An arginine juts from a loop of bacterial 2-C-methyl-D-erythritol 2,4-cyclodiphosphate synthase, offering a binder both a positive charge and a long side chain to lean on. Around it lie prolines, aromatic rings and, farther along the surface, glutamates.

The target's sequence: MRVGLGYDIHRLVTGRKLVLGGVEIPFEKGLDGHSDADVLVHAVCDAVLGAAGMDDIGAHFPETDDRFRDIRSLLLLEEVRNMISGKGFAVINIDATVIAQAPRLGSYREAMEKNIAGALSITSSLVNVKFTTNEKLGPVGTGEGIAAMGIAMVESV

The starting design, a 94-residue minibinder: DNNFFEYLVKMFQTFANALIEDFEDEDDLDEDDYEDFASEFDYFFDFLETRYKEYKKEDPDYSEEDEKEFQAMMQEVQSFKKAFMAELEERINR

Predicted structure:
Amino acid sequence: MRVGLGYDIHRLVTGRKLVLGGVEIPFEKGLDGHSDADVLVHAVCDAVLGAAGMDDIGAHFPETDDRFRDIRSLLLLEEVRNMISGKGFAVINIDATVIAQAPRLGSYREAMEKNIAGALSITSSLVNVKFTTNEKLGPVGTGEGIAAMGIAMVESV
Amino acid sequence: DNNFFEYLVKMFQTFANALIEDFEDEDDLDEDDYEDFASEFDYFFDFLETRYKEYKKEDPDYSEEDEKEFQAMMQEVQSFKKAFMAELEERINR
């Protein structure tokens, strides 16, 4: 069994949709990036890649590659699953935390877990998504960005 | 225009369902909760206005019918807010 850790942060900007765990959340700002900037899914991608010893999302899906412009990040996670499968690994479980001061996110939890589990071809009971504020401290606490972290466990198959 | 206002209706349903779920799950509501829920409505009104501003910019044939439809949506959300916040206040004073 192997463990990987992922962390990602994106700036909140006007003119973008807010997508987290594949769910569009009604908010006047969204996360900045070349993809849909789904910071939760990106952190999960990095955790899964890390568990397999395969670098990070940026190494595999560069921002300079137009194929990935505005791509749904859940499609990147599906590709990450395929990549680790080709190396003889399967995902066991995901534990993740979204750090955001606003808006309220808790009611979207089950939809996010279902989407991530679907992308990884595991049951949703094996994906846990948690939420916390940053106690109004720093860029996340002042509403300048949203961060996420994730842990993935994989096994040899 | 039909796809845009259908999108706004879907987002309102999503927002309303999420807010009702949060409200029903909370047992110990207080004045801090009142302000938190009020802020969620402020975020949603800002979302609606931002998306409508973008829609007007992208559609040079923007019409009086679009404005009426948006104002009807805003009124519908305002009516939901009034009912929700009244129920919340009643529960806080229980």

That arginine is the target's Arg104, and the binder approaches it and the neighbouring loops with helices 1 and 2. Nothing here is measured at the bench: structures and effects on binding alike are computed predictions. Every edit is to the binder, and each trial is compared with the running best.

Q: What does Glu21→Gln + Asp46→Asn + Thr50→Val do to the starting design?

A: Predicted binding is improved, and all three edits are carried forward. On helix 2, Asp46 lies against the target's Glu28, acid beside acid, whereas neutral Asn46 makes a hydrogen bond to it. That is a plausible source of the gain, though it is not isolated. Position 21 still rests on the target's Ser107, and position 50 still only grazes Glu28.

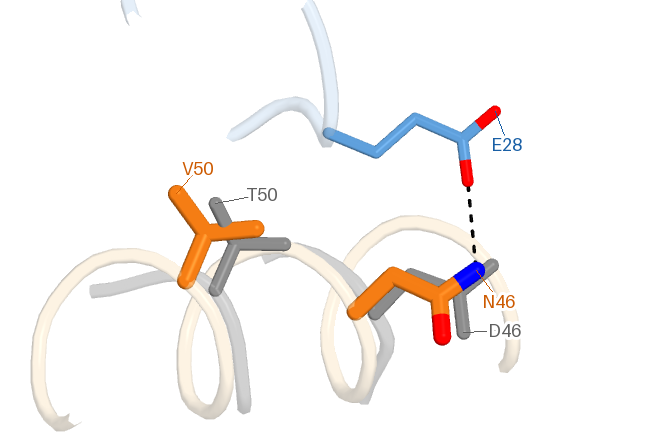
Asp46→Asn and Thr50→Val near the target's Glu28, with old side chains gray, new ones orange and target residues blue. Each close-up shows one of several predicted models, with close polar atoms joined by dashes; only those that persist from model to model count as bonds in the text.

Q: How does Glu35→Pro + Arg51→Phe + Phe70→His fare?

A: It is expected to hurt badly, and no reliable complex is predicted. Arg51 only brushes the target's Arg16 and Lys17 beforehand, and the other two residues have no lasting contact, so the interface explains little. A proline in helix 2 or a more polar ring in helix 3 might disturb the fold.

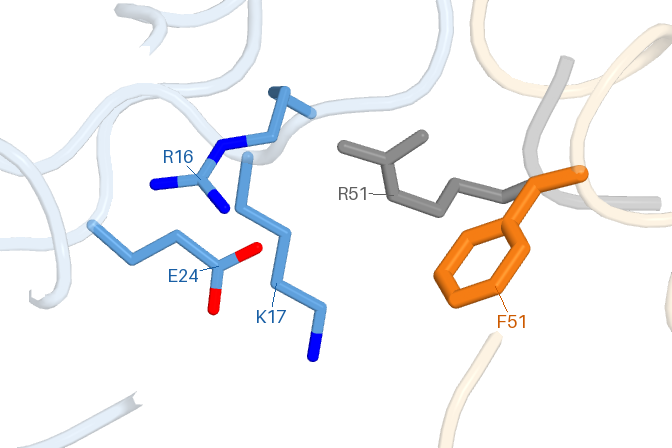
Arg51→Phe, laid onto the earlier design's pose, with the target's Arg16, Lys17 and Glu24.

Q: What about Glu54→Gln + Lys57→Glu + Glu69→Arg?

A: This set is expected to help, and it becomes the running best. Glu54, on helix 2, hardly reaches the target's Gly15, but Gln54 hydrogen-bonds to its backbone. An amide can donate a hydrogen bond where a carboxylate cannot, which may be the reason. Positions 57 and 69 make no steady target contact before or after.

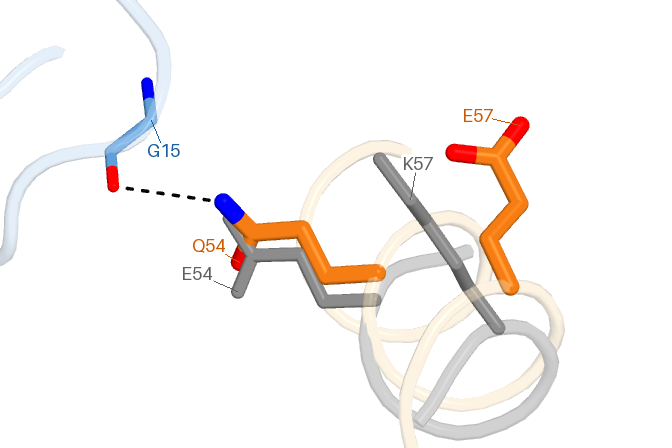
Glu54→Gln and Lys57→Glu, shown with the target's Gly15.

Q: What happens with Asp22→Asn + Phe44→Trp + Arg51→Gln?

A: Predicted binding is sharply reduced, and the binder's placement becomes uncertain. In the running best, Asp22 on helix 1 forms a salt bridge with the target's Arg104 and a hydrogen bond to its Ser107. Phe44 covers the target's Pro26, and Arg51 bonds to the backbone of its Arg16. Losing the negative charge or crowding the proline could each be costly.

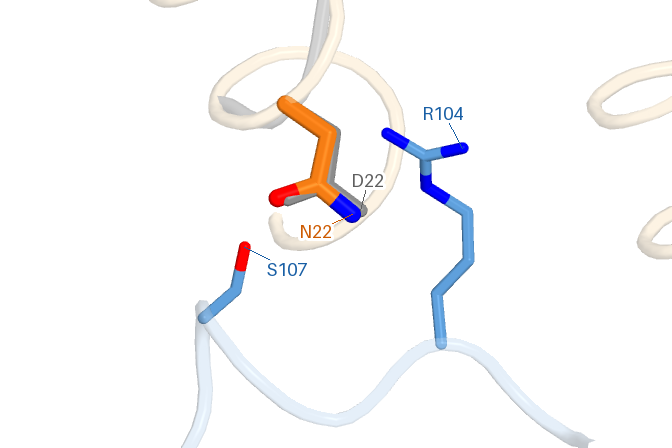
Asp22→Asn, overlaid on the earlier pose, beside the target's Arg104 and Ser107.

Q: And Gln21→Lys + Asn46→Asp + Glu87→Lys?

A: Together they are expected to hurt a great deal. Restoring Asp46 removes the hydrogen bond to the target's Glu28 and puts like charges together again, supporting the case for an amide here. Lys21 keeps the contact with the target's Ser107 and position 87 stays off the interface, though their added positive charge may also matter.

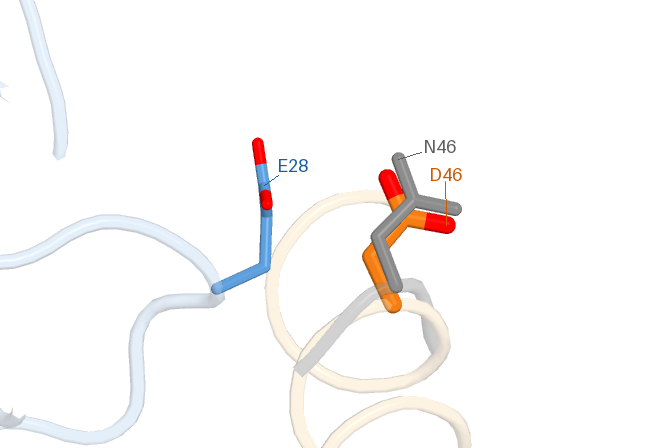
Asn46→Asp next to the target's Glu28.

Q: Where does Thr14→Asp + Glu40→Gln + Tyr43→Met lead?

A: To greatly reduced predicted binding. The binder's Thr14 sits against the target's Tyr108, which Asp14 scarcely meets. Gln40 still touches the target's Arg104 but loses Glu40's bond to its backbone and the contact with neighbouring Pro103. Met43 keeps the tyrosine's partners. The binder's Gln21, Asp22 and Arg51 also lose contacts, suggesting a wider loosening.

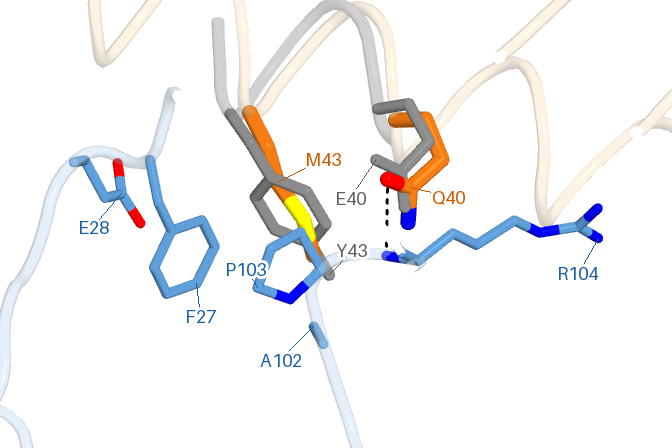
Tyr43→Met and Glu40→Gln with the target's Phe27, Ala102, Pro103 and Arg104.

Q: What is the effect of Phe15→Asp + Ala18→Arg + Asn46→Trp?

A: Predicted binding falls steeply, leaving no dependable pose. Little Ala18 nestles against the target's Tyr108, with a backbone hydrogen bond to its Ser107, so arginine may not fit. Asp15 brings charge near the target's Pro26 and Tyr108 rings, and Trp46 replaces the amide that bonds to its Glu28.

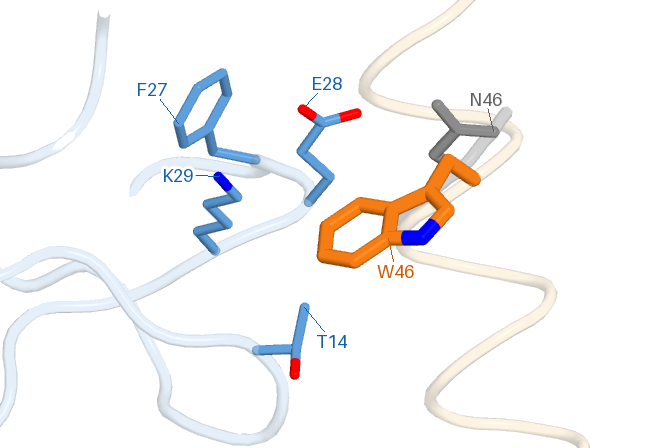
Asn46→Trp, placed on the earlier pose, among the target's Thr14, Phe27, Glu28 and Lys29.

Q: How does Tyr7→Lys + Asp22→Gln + Val50→Arg compare?

A: It is expected to hurt severely. Tyr7, on helix 1, leans on and hydrogen-bonds to the target's Glu24, while Lys7 finds no steady partner despite its complementary charge. Gln22 hydrogen-bonds to the target's Arg104, but that arginine loses its salt bridges to the binder's Asp22 and Glu26. Arg50 stays peripheral, and the binder's Arg51 now pairs with Glu24, close to the like charge of the target's Lys17.

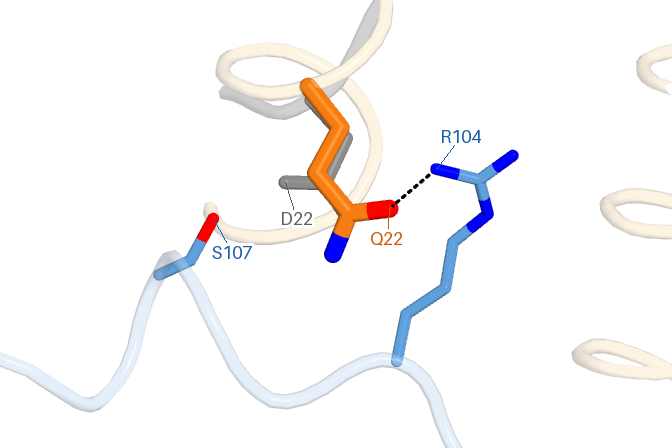
Asp22→Gln beside the target's Arg104 and Ser107.

Q: What comes of Phe15→Leu + Asp22→Phe + Arg51→Met?

A: Predicted binding is much reduced, with no convincing bound arrangement. Phenylalanine cannot reproduce Asp22's polar bonds to the target's Arg104 and Ser107, and it is far bulkier. Met51 also gives up the bond to the target's Arg16 backbone, and Leu15 alters a marginal contact, so the blame cannot be divided.

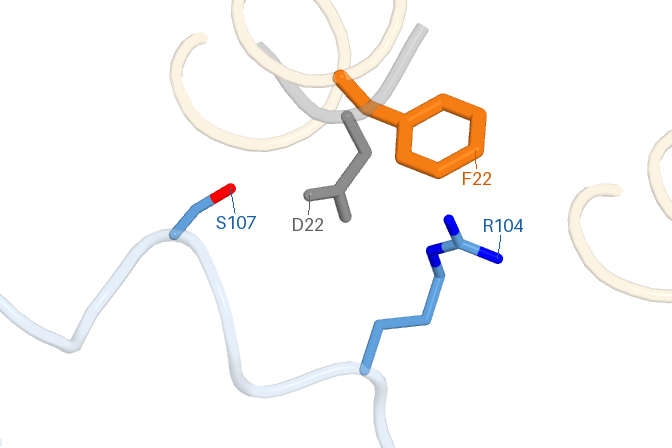
Asp22→Phe, superimposed on the earlier pose, with the target's Arg104 and Ser107.

Q: Does Asp22→Leu + Asn46→Gln + Arg51→Gln change the picture?

A: These edits are expected to hurt heavily, and the binder cannot be placed with confidence. Leucine branches like aspartate but offers the target's Arg104 no charge. Gln46 keeps an amide, though perhaps at an awkward reach for the target's Glu28, and Gln51 shortens the side chain lying along its Lys17.

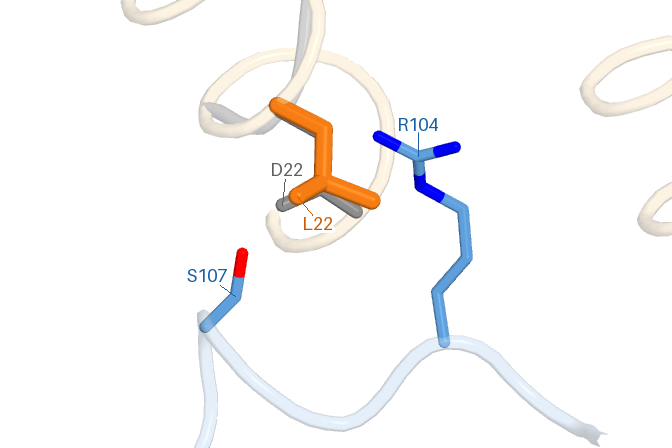
Asp22→Leu, laid onto the earlier pose, near the target's Arg104 and Ser107.

Q: What if helix 1 takes Met11→Leu + Phe15→Ser + Ala18→Asp?

A: Predicted binding drops a long way, and no trustworthy pose emerges. Flexible Met11 lies across the target's Glu24 and Pro26, where branched leucine may fit differently. The other edits put polar groups in place of nonpolar ones near the target's Tyr108, probably eroding the helix's greasy face.

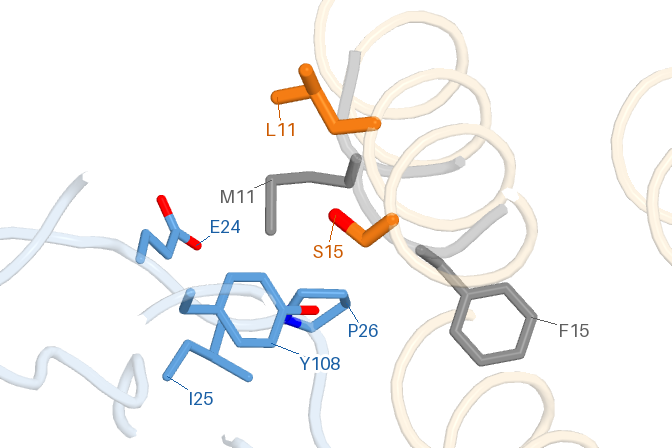
Met11→Leu and Phe15→Ser, overlaid on the earlier pose, with the target's Glu24, Ile25, Pro26 and Tyr108.

Q: How about Thr14→Ser + Ala18→Leu + Phe47→Tyr?

A: The combination is expected to hurt greatly, and the modelled complex is unreliable. The binder's Thr14 and Ala18 both meet the target's Tyr108, and one shrinks while the other grows. Phe47, which rests on the target's Pro26 and Phe27, gains a hydroxyl that may be hard to bury.

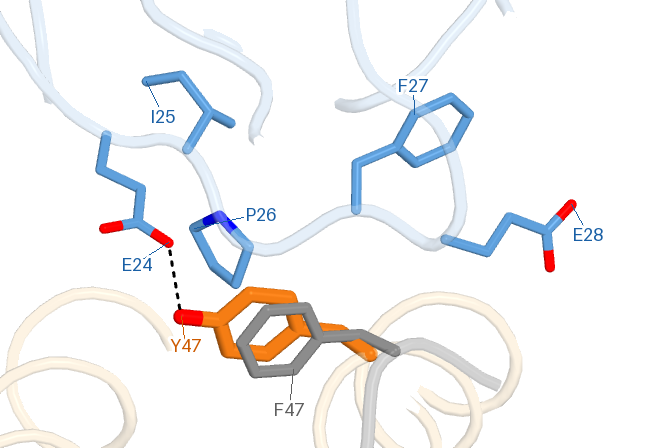
Phe47→Tyr by the target's stretch from Glu24 to Glu28.

Q: What if helix 2 takes Glu40→Asp + Tyr43→Ile + Arg51→Tyr?

A: Predicted binding is strongly reduced, without a clear pose to inspect. Asp40 keeps the charge but may be too short to reach the backbone of the target's Arg104. Isoleucine probably cannot span the target's Phe27, Ala102 and Pro103 as Tyr43 does. The part played by Tyr51 is unclear.

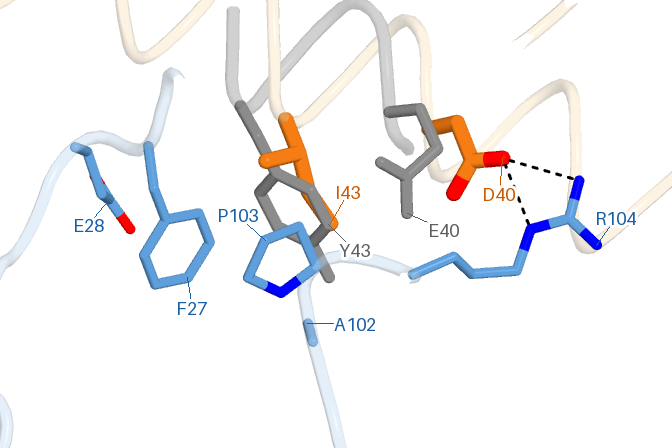
Tyr43→Ile and Glu40→Asp with the target's Phe27, Ala102, Pro103 and Arg104.

Q: How does Phe37→His + Glu40→Gln + Arg51→Lys turn out?

A: It is expected to hurt substantially. His37 only skims the target's Arg104, where Phe37 sits snugly, and Gln40 keeps the backbone bond but loses the target's Pro103. The binder's positions 51 and 54 also let go of the target's backbone at Arg16 and Gly15. A new salt bridge from the binder's Asp36 to Arg104 apparently cannot compensate.

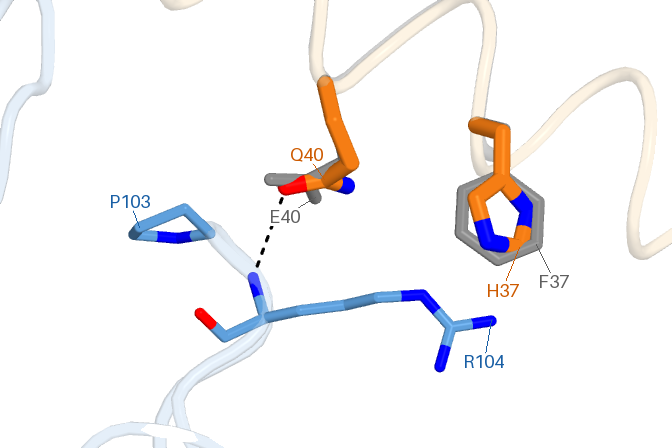
Glu40→Gln and Phe37→His around the target's Pro103 and Arg104.

Q: What follows from Tyr7→Ile + Asp22→Asn + Asp36→His?

A: A large loss of predicted binding, with the pose left in doubt. Isoleucine lacks the hydroxyl that Tyr7 can offer the target's Glu24. The other edits remove negative charge near its Arg104, where Asp22 has a salt bridge to lose and Asp36 only a glancing contact.

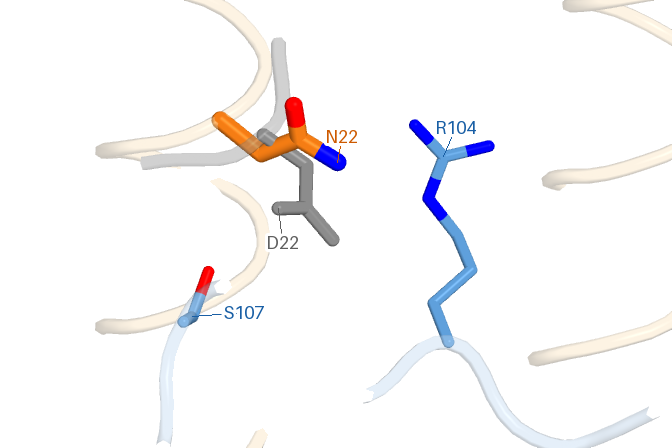
Asp22→Asn, set on the earlier pose, with the target's Arg104 and Ser107.

Q: What does Ala16→Gln + Arg51→Phe + Lys68→Ala do?

A: Predicted binding is improved, and these edits join the running best. Phe51 trades arginine's bond to the target's Arg16 backbone for packing against its Gly15 and Lys17, and the binder's Tyr7 now meets Lys17 too. A flat ring plausibly suits bare glycine backbone and lysine's hydrocarbon stem, though the edits at 16 and 68 could help from outside the interface. Arg51→Phe also appears in the second trial, so that loss probably owes more to Glu35→Pro or Phe70→His.

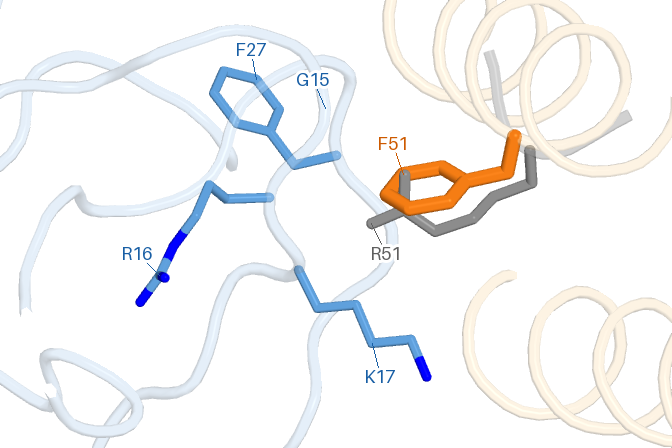
Arg51→Phe with the target's Gly15, Arg16, Lys17 and Phe27.

Q: And Lys10→Glu + Phe12→Trp + Glu49→Asp?

A: Predicted binding is essentially unchanged, so the running best stands. None of these positions holds a steady target contact in either form, which may be why even a charge reversal and a larger ring are tolerated.

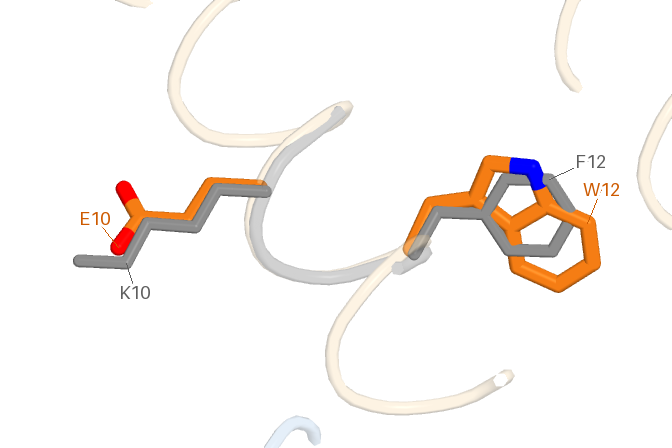
Lys10→Glu and Phe12→Trp, with no target residue close enough to draw.

Q: What happens with Met11→Lys + Asp22→Lys + Tyr43→Val?

A: This is expected to hurt badly, and no credible complex results. Lys22 would face the target's Arg104 with a like charge, and Lys11 would bring charge to its Pro26. Valine would probably leave much of Tyr43's footprint uncovered.

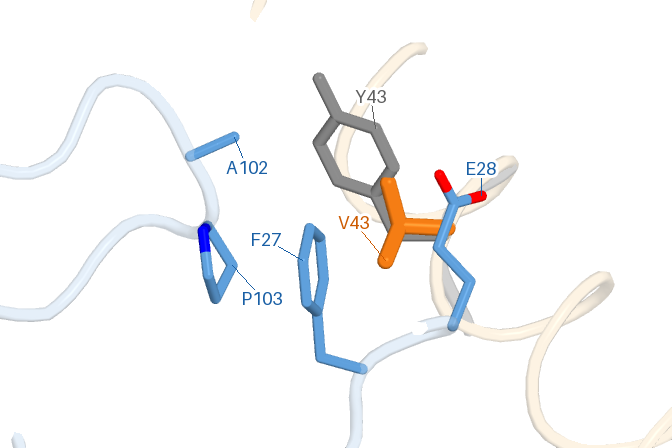
Tyr43→Val, laid onto the earlier pose, near the target's Phe27, Glu28, Ala102 and Pro103.

The overall best design carries Ala16→Gln + Glu21→Gln + Asp46→Asn + Thr50→Val + Arg51→Phe + Glu54→Gln + Lys57→Glu + Lys68→Ala + Glu69→Arg. Its predicted binding is greatly improved over the start, and its interface is modelled with confidence.

Its sequence: DNNFFEYLVKMFQTFQNALIQDFEDEDDLDEDDYEDFASEFDYFFNFLEVFYKQYKEEDPDYSEEDEARFQAMMQEVQSFKKAFMAELEERINR

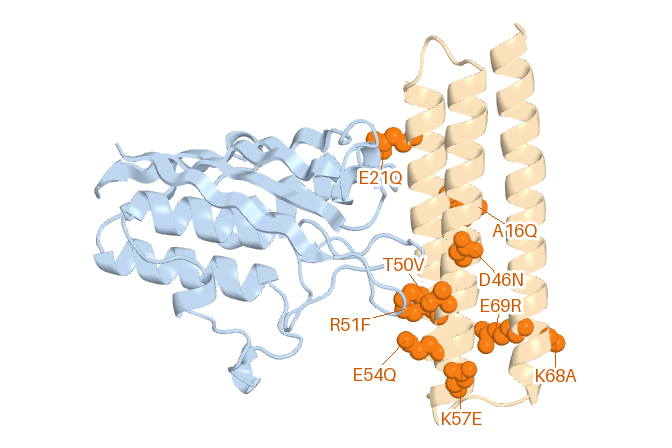
The final complex, target pale blue and binder pale orange, with side chains that differ from the start as orange spheres.

Around the target's Arg104, the predictions favor acids and a ring: the binder's Asp22 and Glu26 for salt bridges, Glu40 for the backbone, and Phe37 for packing. The target's Pro26, Phe27 and Pro103 call for broad nonpolar cover, supplied by the binder's Met11, Tyr43, Phe44 and Phe47, while its Tyr108 seems to suit the binder's compact Thr14 and Ala18. Toward the edges, the predictions favor neutral hydrogen-bond donors, with the binder's Tyr7, Asn46 and Gln54 meeting the target's Glu24, Glu28 and Gly15 backbone respectively, and a phenylalanine at binder position 51.

Because the edits come in groups, each caution is an inference. Still, the predictions argue against losing the binder's aspartate at 22, placing an acid at 46, enlarging position 18, stripping aromatic rings from the binding face, or putting proline into a helix.